# Fitting a minibinder to a bacterial LuxR family regulator

The target is a bacterial LuxR family transcriptional regulator, possibly just one domain of it.

Target sequence: MKALLGTLLLAAAVPAAAGPAPASPLLGSWSVDLTRLPIPPEARPKSVTITYSDAGAGKWRADVVVMRPDGSKDHAESVYPLDGTSVPVTGNFEADTTAARLPEANVMIMALAKGGIPASTRIYAVAPDGKTMTETAVYFRDGQPVMRTNYFTRVK

Starting binder, 71 residues: MEKKKILIELYRKMKKKNSKMAWFLLLQLVLLYPDEDAKRAVSEWKEEMKRNPNILSPELVDIFEKLTKGL

Here is the predicted structure of the unmutated complex.
């Protein structure tokens, strides 16, 4: 899951904070704005969707589905508590563990690692309108630090 | 070398080269190992911010303070 840029799929008409207040506005499904990806158009996926859901027992589940230009899909998933405990990630070629905390209801910080070596740090923040989310990701490529911000719109 | 020591080493190396990237590594340290080593690293970072107050946006400063409030 290189930021996809490796994470990452569309806007719904339903407000993020609709009905009974959800535990976090991060919960739900998010589609990346492909036009704002900091990569050439020919390298872009057809879509990227992140779904955060309540997995019970104080844990969340993250599902990241990437559709490649040929229509094939990559699917990364993890189930994690929000106390910084490191857990396995499956389906992510750049990381085998993740850990997360919620310093605010609308902000999640994730630490991704592979073989015990930091792979990336990611900050997810939902805007006050509940409809947009940013991912600020820092990782290393060929020993050099890379920082990128990706933009998501709520699908549901 | 244990995972925490590797992270601290990377943080300190990046502190000299790229303060924003060092900050992101510091967040991992605080997230994974909220202990005396993390507390010390946070204090060092806060002194650096005093010398370079424009390293982070106000929004990122706020997130950092909220994440580290318990240290």
């Amino acid at each position: 899951m290189k930021a996809l840029l490796g994470t990452l799929l569309l806007a719904a008409a339903v407000p993020a904070a609709a009905g009974p207040a959800p535990a976090s506005p991060l919960l739900g499904s998010w589609s990346v704005d492909l036009t704002r990806l900091p990569i050439p158009p020919e390298a872009r996926p057809k879509s990227v969707t992140i779904t955060y859901s309540d997995a019970g027992a104080g844990k969340w589940r993250a599902d990241v589905v990437v559709m490649r230009p040929d229509g094939s899909k990559d699917h990364a998933e993890s189930v994690y508590p929000l106390d910084g405990t490191s857990v396995p990630v499956t389906g992510n070629f750049e990381a085998d563990t993740t850990a997360a905390r919620l310093p605010e209801a609308n902000v999640m910080i994730m630490a991704l690692a592979k073989g015990g070596i930091p792979a990336s740090t990611r900050i997810y923040a939902v805007a006050p309108d509940g409809k947009t989310m940013t991912e600020t990701a820092v990782y290393f490529r060929d020993g050099q630090p890379v920082m990128r911000t990706n933009y998501f719109t709520r699908v549901k | 070398m244990e995972k925490k020591k590797i992270l601290i080493e990377l943080y300190r190396k990046m502190k000299k080269k790229n303060s924003k990237m060092a900050w992101f590594l510091l967040l991992q340290l605080v997230l994974l190992y909220p202990d005396e080593d993390a507390k010390r690293a946070v204090s060092e970072w806060k002194e650096e911010m005093k010398r370079n107050p424009n390293i982070l946006s106000p929004e990122l400063v706020d997130i950092f303070e909220k994440l580290t409030k318990g240290l």

Every structure and outcome here is computed rather than measured.

The binder lays its helix 2 across the target's strands. Binder Phe24 sits among target Thr121, Ile123, Thr136, Val138 and Met147, while binder Gln28 hydrogen-bonds to target Ser120 and Thr121. Helix 1 rests near the target's Pro118 and Phe140, and helix 4 reaches its Arg101 and Glu104.

Each variant mutates the template, meaning the best binder so far.

## Helix 4 and the middle of helix 2

Does changing aspartate 62 to lysine improve, impair or maintain binding?

Prediction: It likely improves binding. Neither residue makes steady target contact from this spot on helix 4, though binder Lys20 now touches target Met147. The charge reversal may act indirectly, but the contacts leave the cause open. Lys62 joins the template.

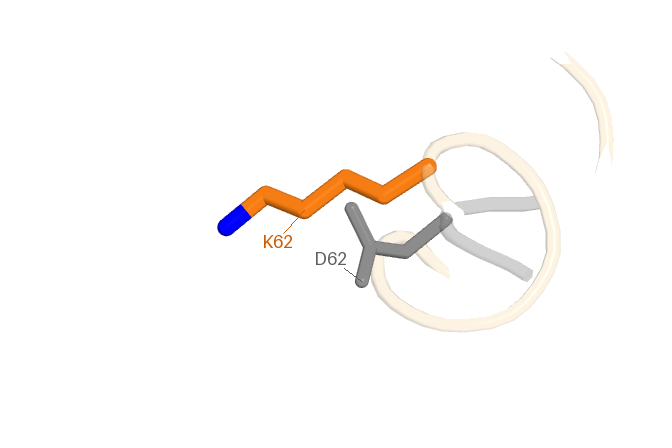
Aspartate 62 to lysine, with the old side chain gray and the new one orange; target residues, blue in these close-ups, are too distant to appear. Here and below, any dashes link polar atoms that lie close in one sampled model; the discussion ignores those that don't recur across predictions.

Does phenylalanine 24 to leucine disrupt association with the target?

Prediction: Yes, severely. Leucine keeps target Ile123, Val138 and Met147, but loses Thr136 and both the packing and the backbone hydrogen bond with Thr121. It probably cannot cover the surface that the flat ring does.

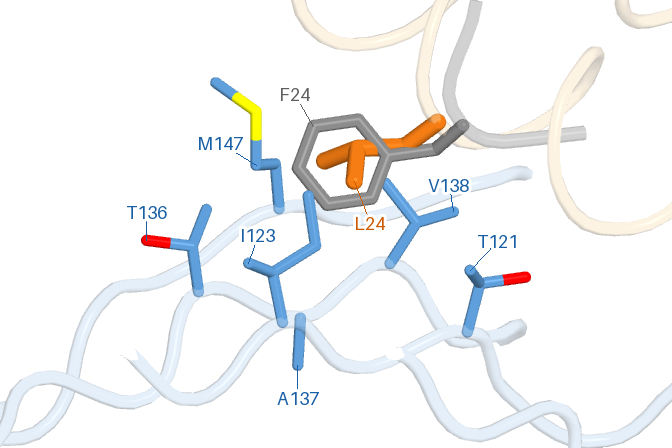
Phenylalanine 24 to leucine, among target Thr121, Ile123, Thr136, Val138 and Met147.

How does phenylalanine 24 to isoleucine compare with the template?

Prediction: It probably underperforms. Isoleucine touches target Thr121, Ile123 and Val138, but gives up Thr136, Met147 and the backbone hydrogen bond. Being hydrophobic seems insufficient here.

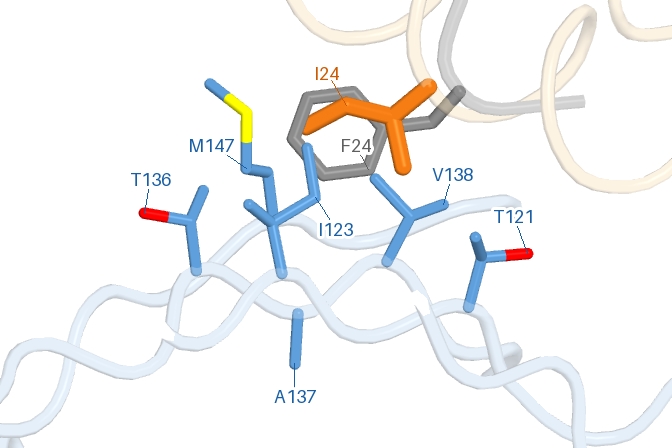
Phenylalanine 24 to isoleucine, with target Thr121, Ile123, Thr136, Val138 and Met147.

What does methionine 21 to tryptophan do to binding?

Prediction: Negative. On helix 2, methionine lies against target Val138, Pro145, Val146 and Met147. Tryptophan loses Val146, and the salt bridge from binder Lys66 to target Glu104 also goes. The bulky ring may unsettle the wider fit.

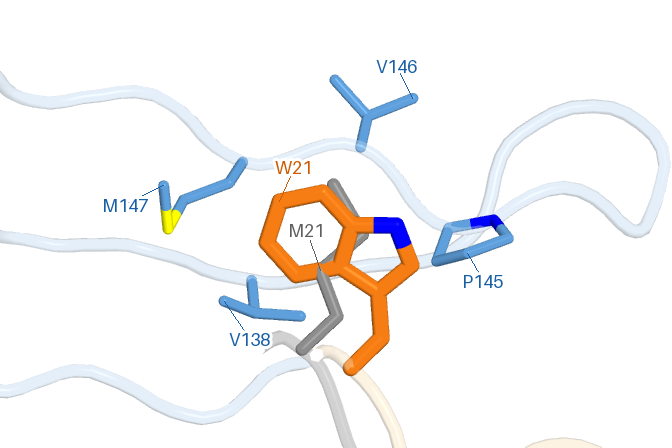
Methionine 21 to tryptophan, beside target Val138, Pro145, Val146 and Met147.

## The far end of helix 2

Is binding improved, impaired or maintained by valine 30 to isoleucine?

Prediction: It is likely maintained, so the template keeps valine. Valine only grazes target Arg101, and isoleucine finds no lasting partner. Binder Gln28 and Leu32 gain contact with target Pro118, while binder Leu31 loses some packing.

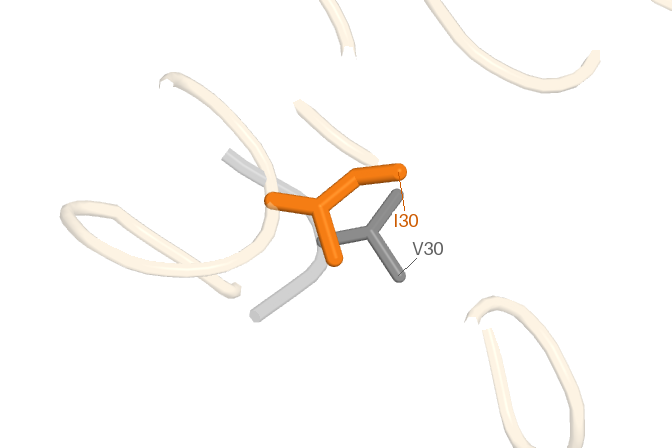
Valine 30 to isoleucine, with no target residue near enough to draw.

Does valine 30 to alanine disrupt the association?

Prediction: Yes, badly. Alanine has no steady contact either, but binder Phe24 loses its hydrogen bond to target Thr121, and binder Leu31 and Ile63 leave target Ala111 and Val107, respectively. Since isoleucine is tolerated, bulk here may support the binder's own shape.

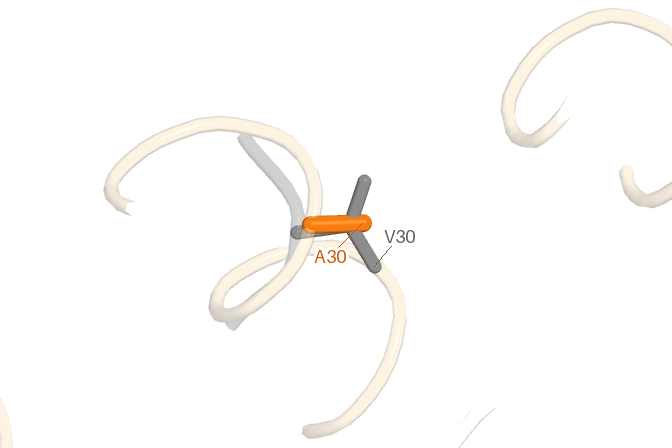
Valine 30 to alanine, with no target residue in drawing range.

How does leucine 32 to methionine fare against the template?

Prediction: It probably outperforms it. Leucine touches target Ala111, whereas the longer, flexible methionine reaches Ala113 and Pro118, which plausibly suits this nonpolar patch. Binder Gln28 also trades its hydrogen bond to the target's Ser120 backbone for one to Leu112. Met32 is carried forward.

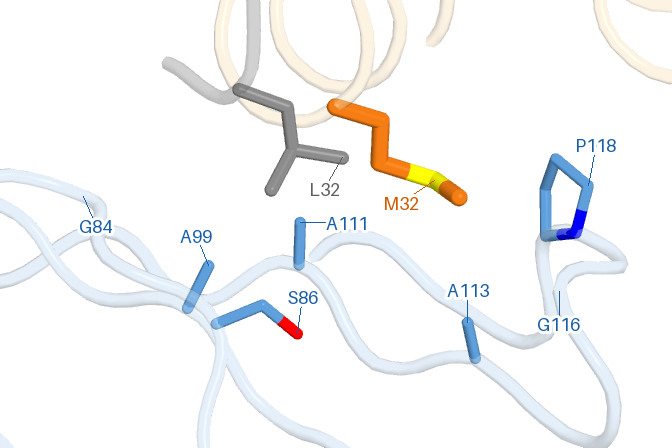
Leucine 32 to methionine, near target Ala111, Ala113 and Pro118.

## Polar contacts on helices 4 and 2

What, is the effect of lysine 66 to glutamate?

Prediction: Negative, strongly so. From helix 4, Lys66 forms a salt bridge with target Glu104 and hydrogen bonds with Arg101 and Pro103. Glutamate keeps only the packing against Pro103, and its negative charge probably repels Glu104.

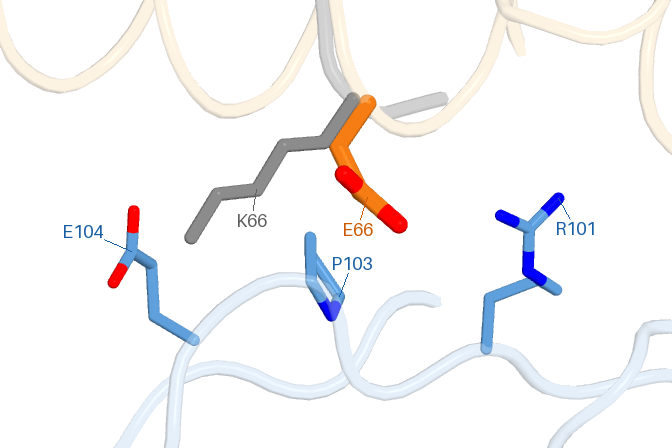
Lysine 66 to glutamate, facing target Arg101, Pro103 and Glu104.

Will glutamine 28 to glutamate improve, impair or maintain binding?

Prediction: It likely impairs binding greatly. Gln28 hydrogen-bonds to the backbones of target Leu112 and Thr121, and to Thr121's side chain. With glutamate, no reliable bound arrangement emerges, so there are no new contacts to inspect. Plausibly, the site needs the amide's hydrogen-bond donor and resists a buried charge.

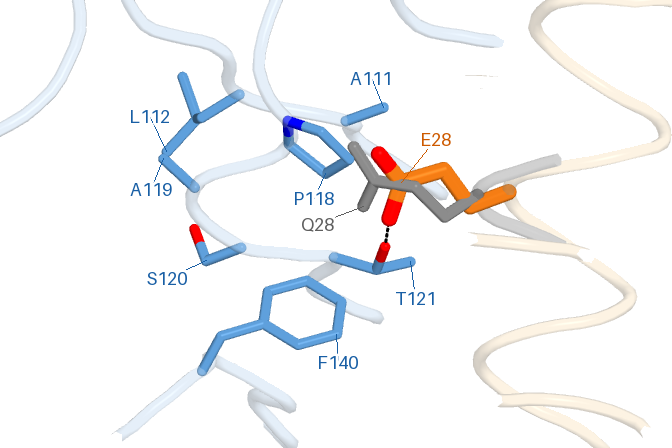
Glutamine 28 to glutamate, around target Ala111, Leu112, Pro118 and Thr121.

## The hydrophobic face of helix 2 and a binder loop

Does methionine 21 to isoleucine disrupt association?

Prediction: No, association is promoted. Isoleucine keeps the same target neighbours, Val138, Pro145, Val146 and Met147, and binder Leu7 regains target Pro118. A compact, less flexible side chain may settle here better than methionine or tryptophan. Ile21 enters the template.

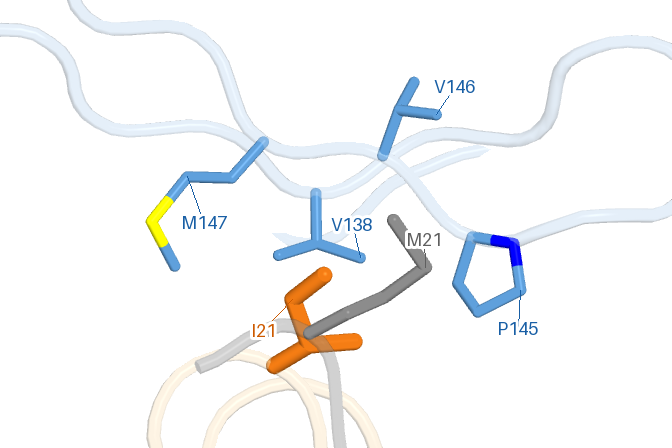
Methionine 21 to isoleucine, against target Val138, Pro145, Val146 and Met147.

How does asparagine 54 to glutamine measure up to the template?

Prediction: It probably matches it. Neither amide holds onto the target from this loop, so the extra length appears to matter little. Asn54 stays.

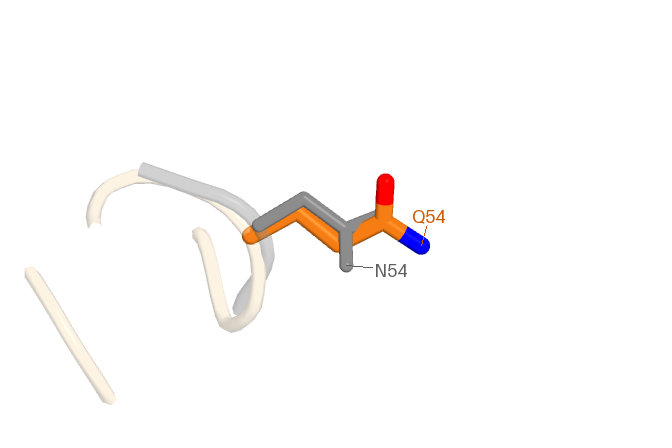
Asparagine 54 to glutamine, too far from the target for any of its residues to be drawn.

How does phenylalanine 24 to tryptophan affect binding?

Prediction: Negative, by a wide margin. Tryptophan keeps most of phenylalanine's contacts and adds hydrogen bonds to the backbones of target Thr121 and Thr136. However, it loses target Ala137, and binder Ile21 and Leu25 part from target Met147 and Pro145, respectively. The larger ring may crowd its neighbours out of position.

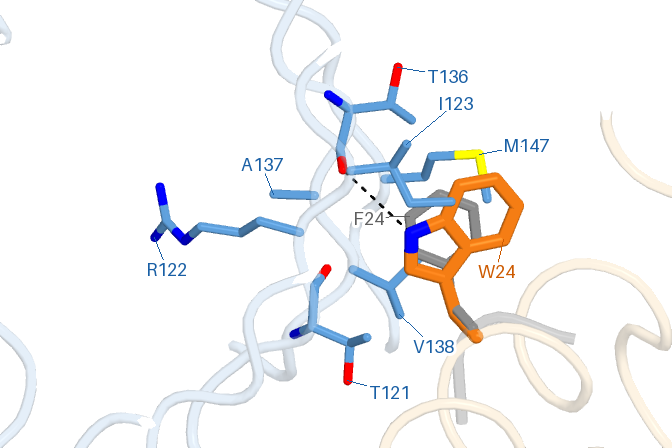
Phenylalanine 24 to tryptophan, among target Thr121, Ile123, Thr136, Ala137, Val138 and Met147.

## Across helices 1, 2 and 4

Does lysine 3 to arginine improve, impair or maintain binding?

Prediction: It likely maintains binding, and lysine stays. On helix 1, Lys3 rests against target Gly116 and Ile117. Arginine keeps Gly116, touches Ala113 and hydrogen-bonds to Thr97. The binder shifts, though, and its Gln28 loses the bond to target Leu112, so gains and losses may cancel.

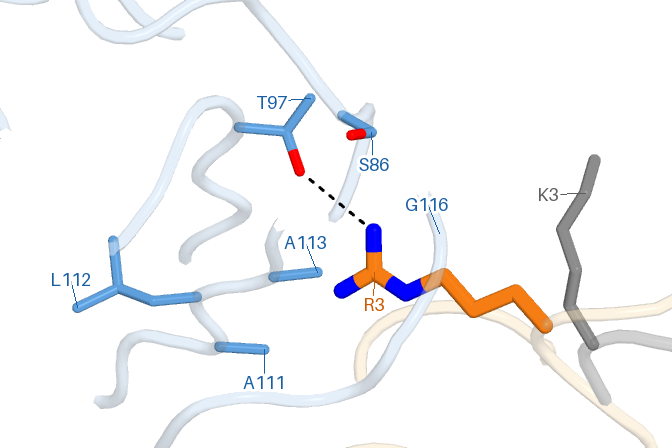
Lysine 3 to arginine, with the old binder laid onto the new pose, near target Thr97, Ala113 and Gly116.

Is association disrupted by phenylalanine 24 to valine?

Prediction: Yes, it is disrupted. Valine retains only target Thr121 and Val138, without the backbone hydrogen bond, and probably leaves the site underfilled. The contacts do not explain why leucine suffers more.

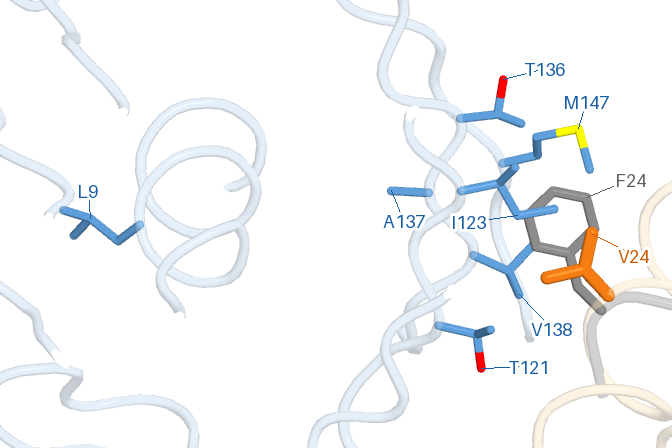
Phenylalanine 24 to valine, with target Thr121, Ile123, Thr136, Val138 and Met147.

How does lysine 3 to glutamate compare with the template?

Prediction: It probably underperforms. Glutamate touches target Ile117 but loses Gly116. Because arginine is tolerated, the position may prefer a long, positive side chain, although no salt bridge accounts for that.

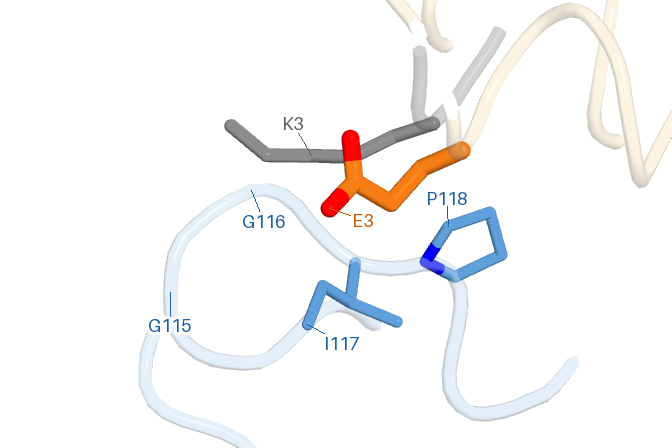
Lysine 3 to glutamate, beside target Gly115, Gly116, Ile117 and Pro118.

What is the effect of glutamate 59 to aspartate?

Prediction: Neutral. On helix 4, glutamate touches the target's Leu10, while the shorter aspartate makes no steady contact. That packing seems to contribute little, and the template is unchanged.

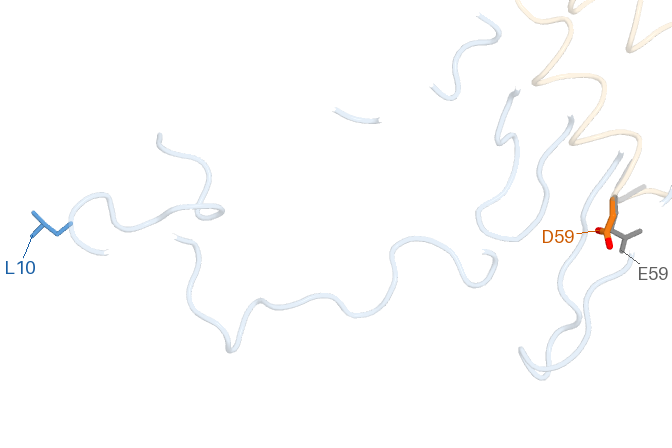
Glutamate 59 to aspartate, near target Leu10.

## What this target wants

The best design carries aspartate 62 to lysine, leucine 32 to methionine and methionine 21 to isoleucine. It is predicted to bind far better than the starting design, with a confidently modelled interface.

Final sequence: MEKKKILIELYRKMKKKNSKIAWFLLLQLVLMYPDEDAKRAVSEWKEEMKRNPNILSPELVKIFEKLTKGL

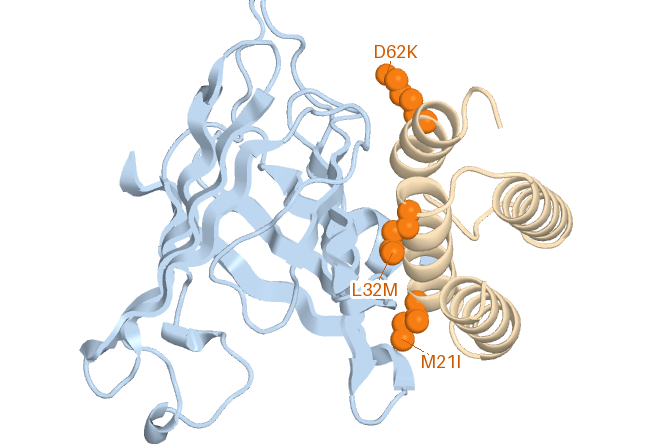
The final complex, with the target pale blue, the binder pale orange and the side chains that differ from the start as orange spheres.

The predictions favor an interface built on binder helix 2. Position 24 wants phenylalanine against the target's strands around Thr121 and Val138, and position 28 wants glutamine's neutral amide for target Leu112 and Thr121. On either side, isoleucine at 21 suits the patch from target Pro145 to Met147, and methionine at 32 reaches target Ala113 and Pro118.

Around that core, they favor lysine at binder position 66 opposite target Glu104, lysine or arginine at 3, and valine or isoleucine at 30. Lysine also beats aspartate at 62, despite making no steady contact.

They disfavor tryptophan at 21 or 24, smaller aliphatic residues at 24, alanine at 30, and glutamate at 3, 28 or 66.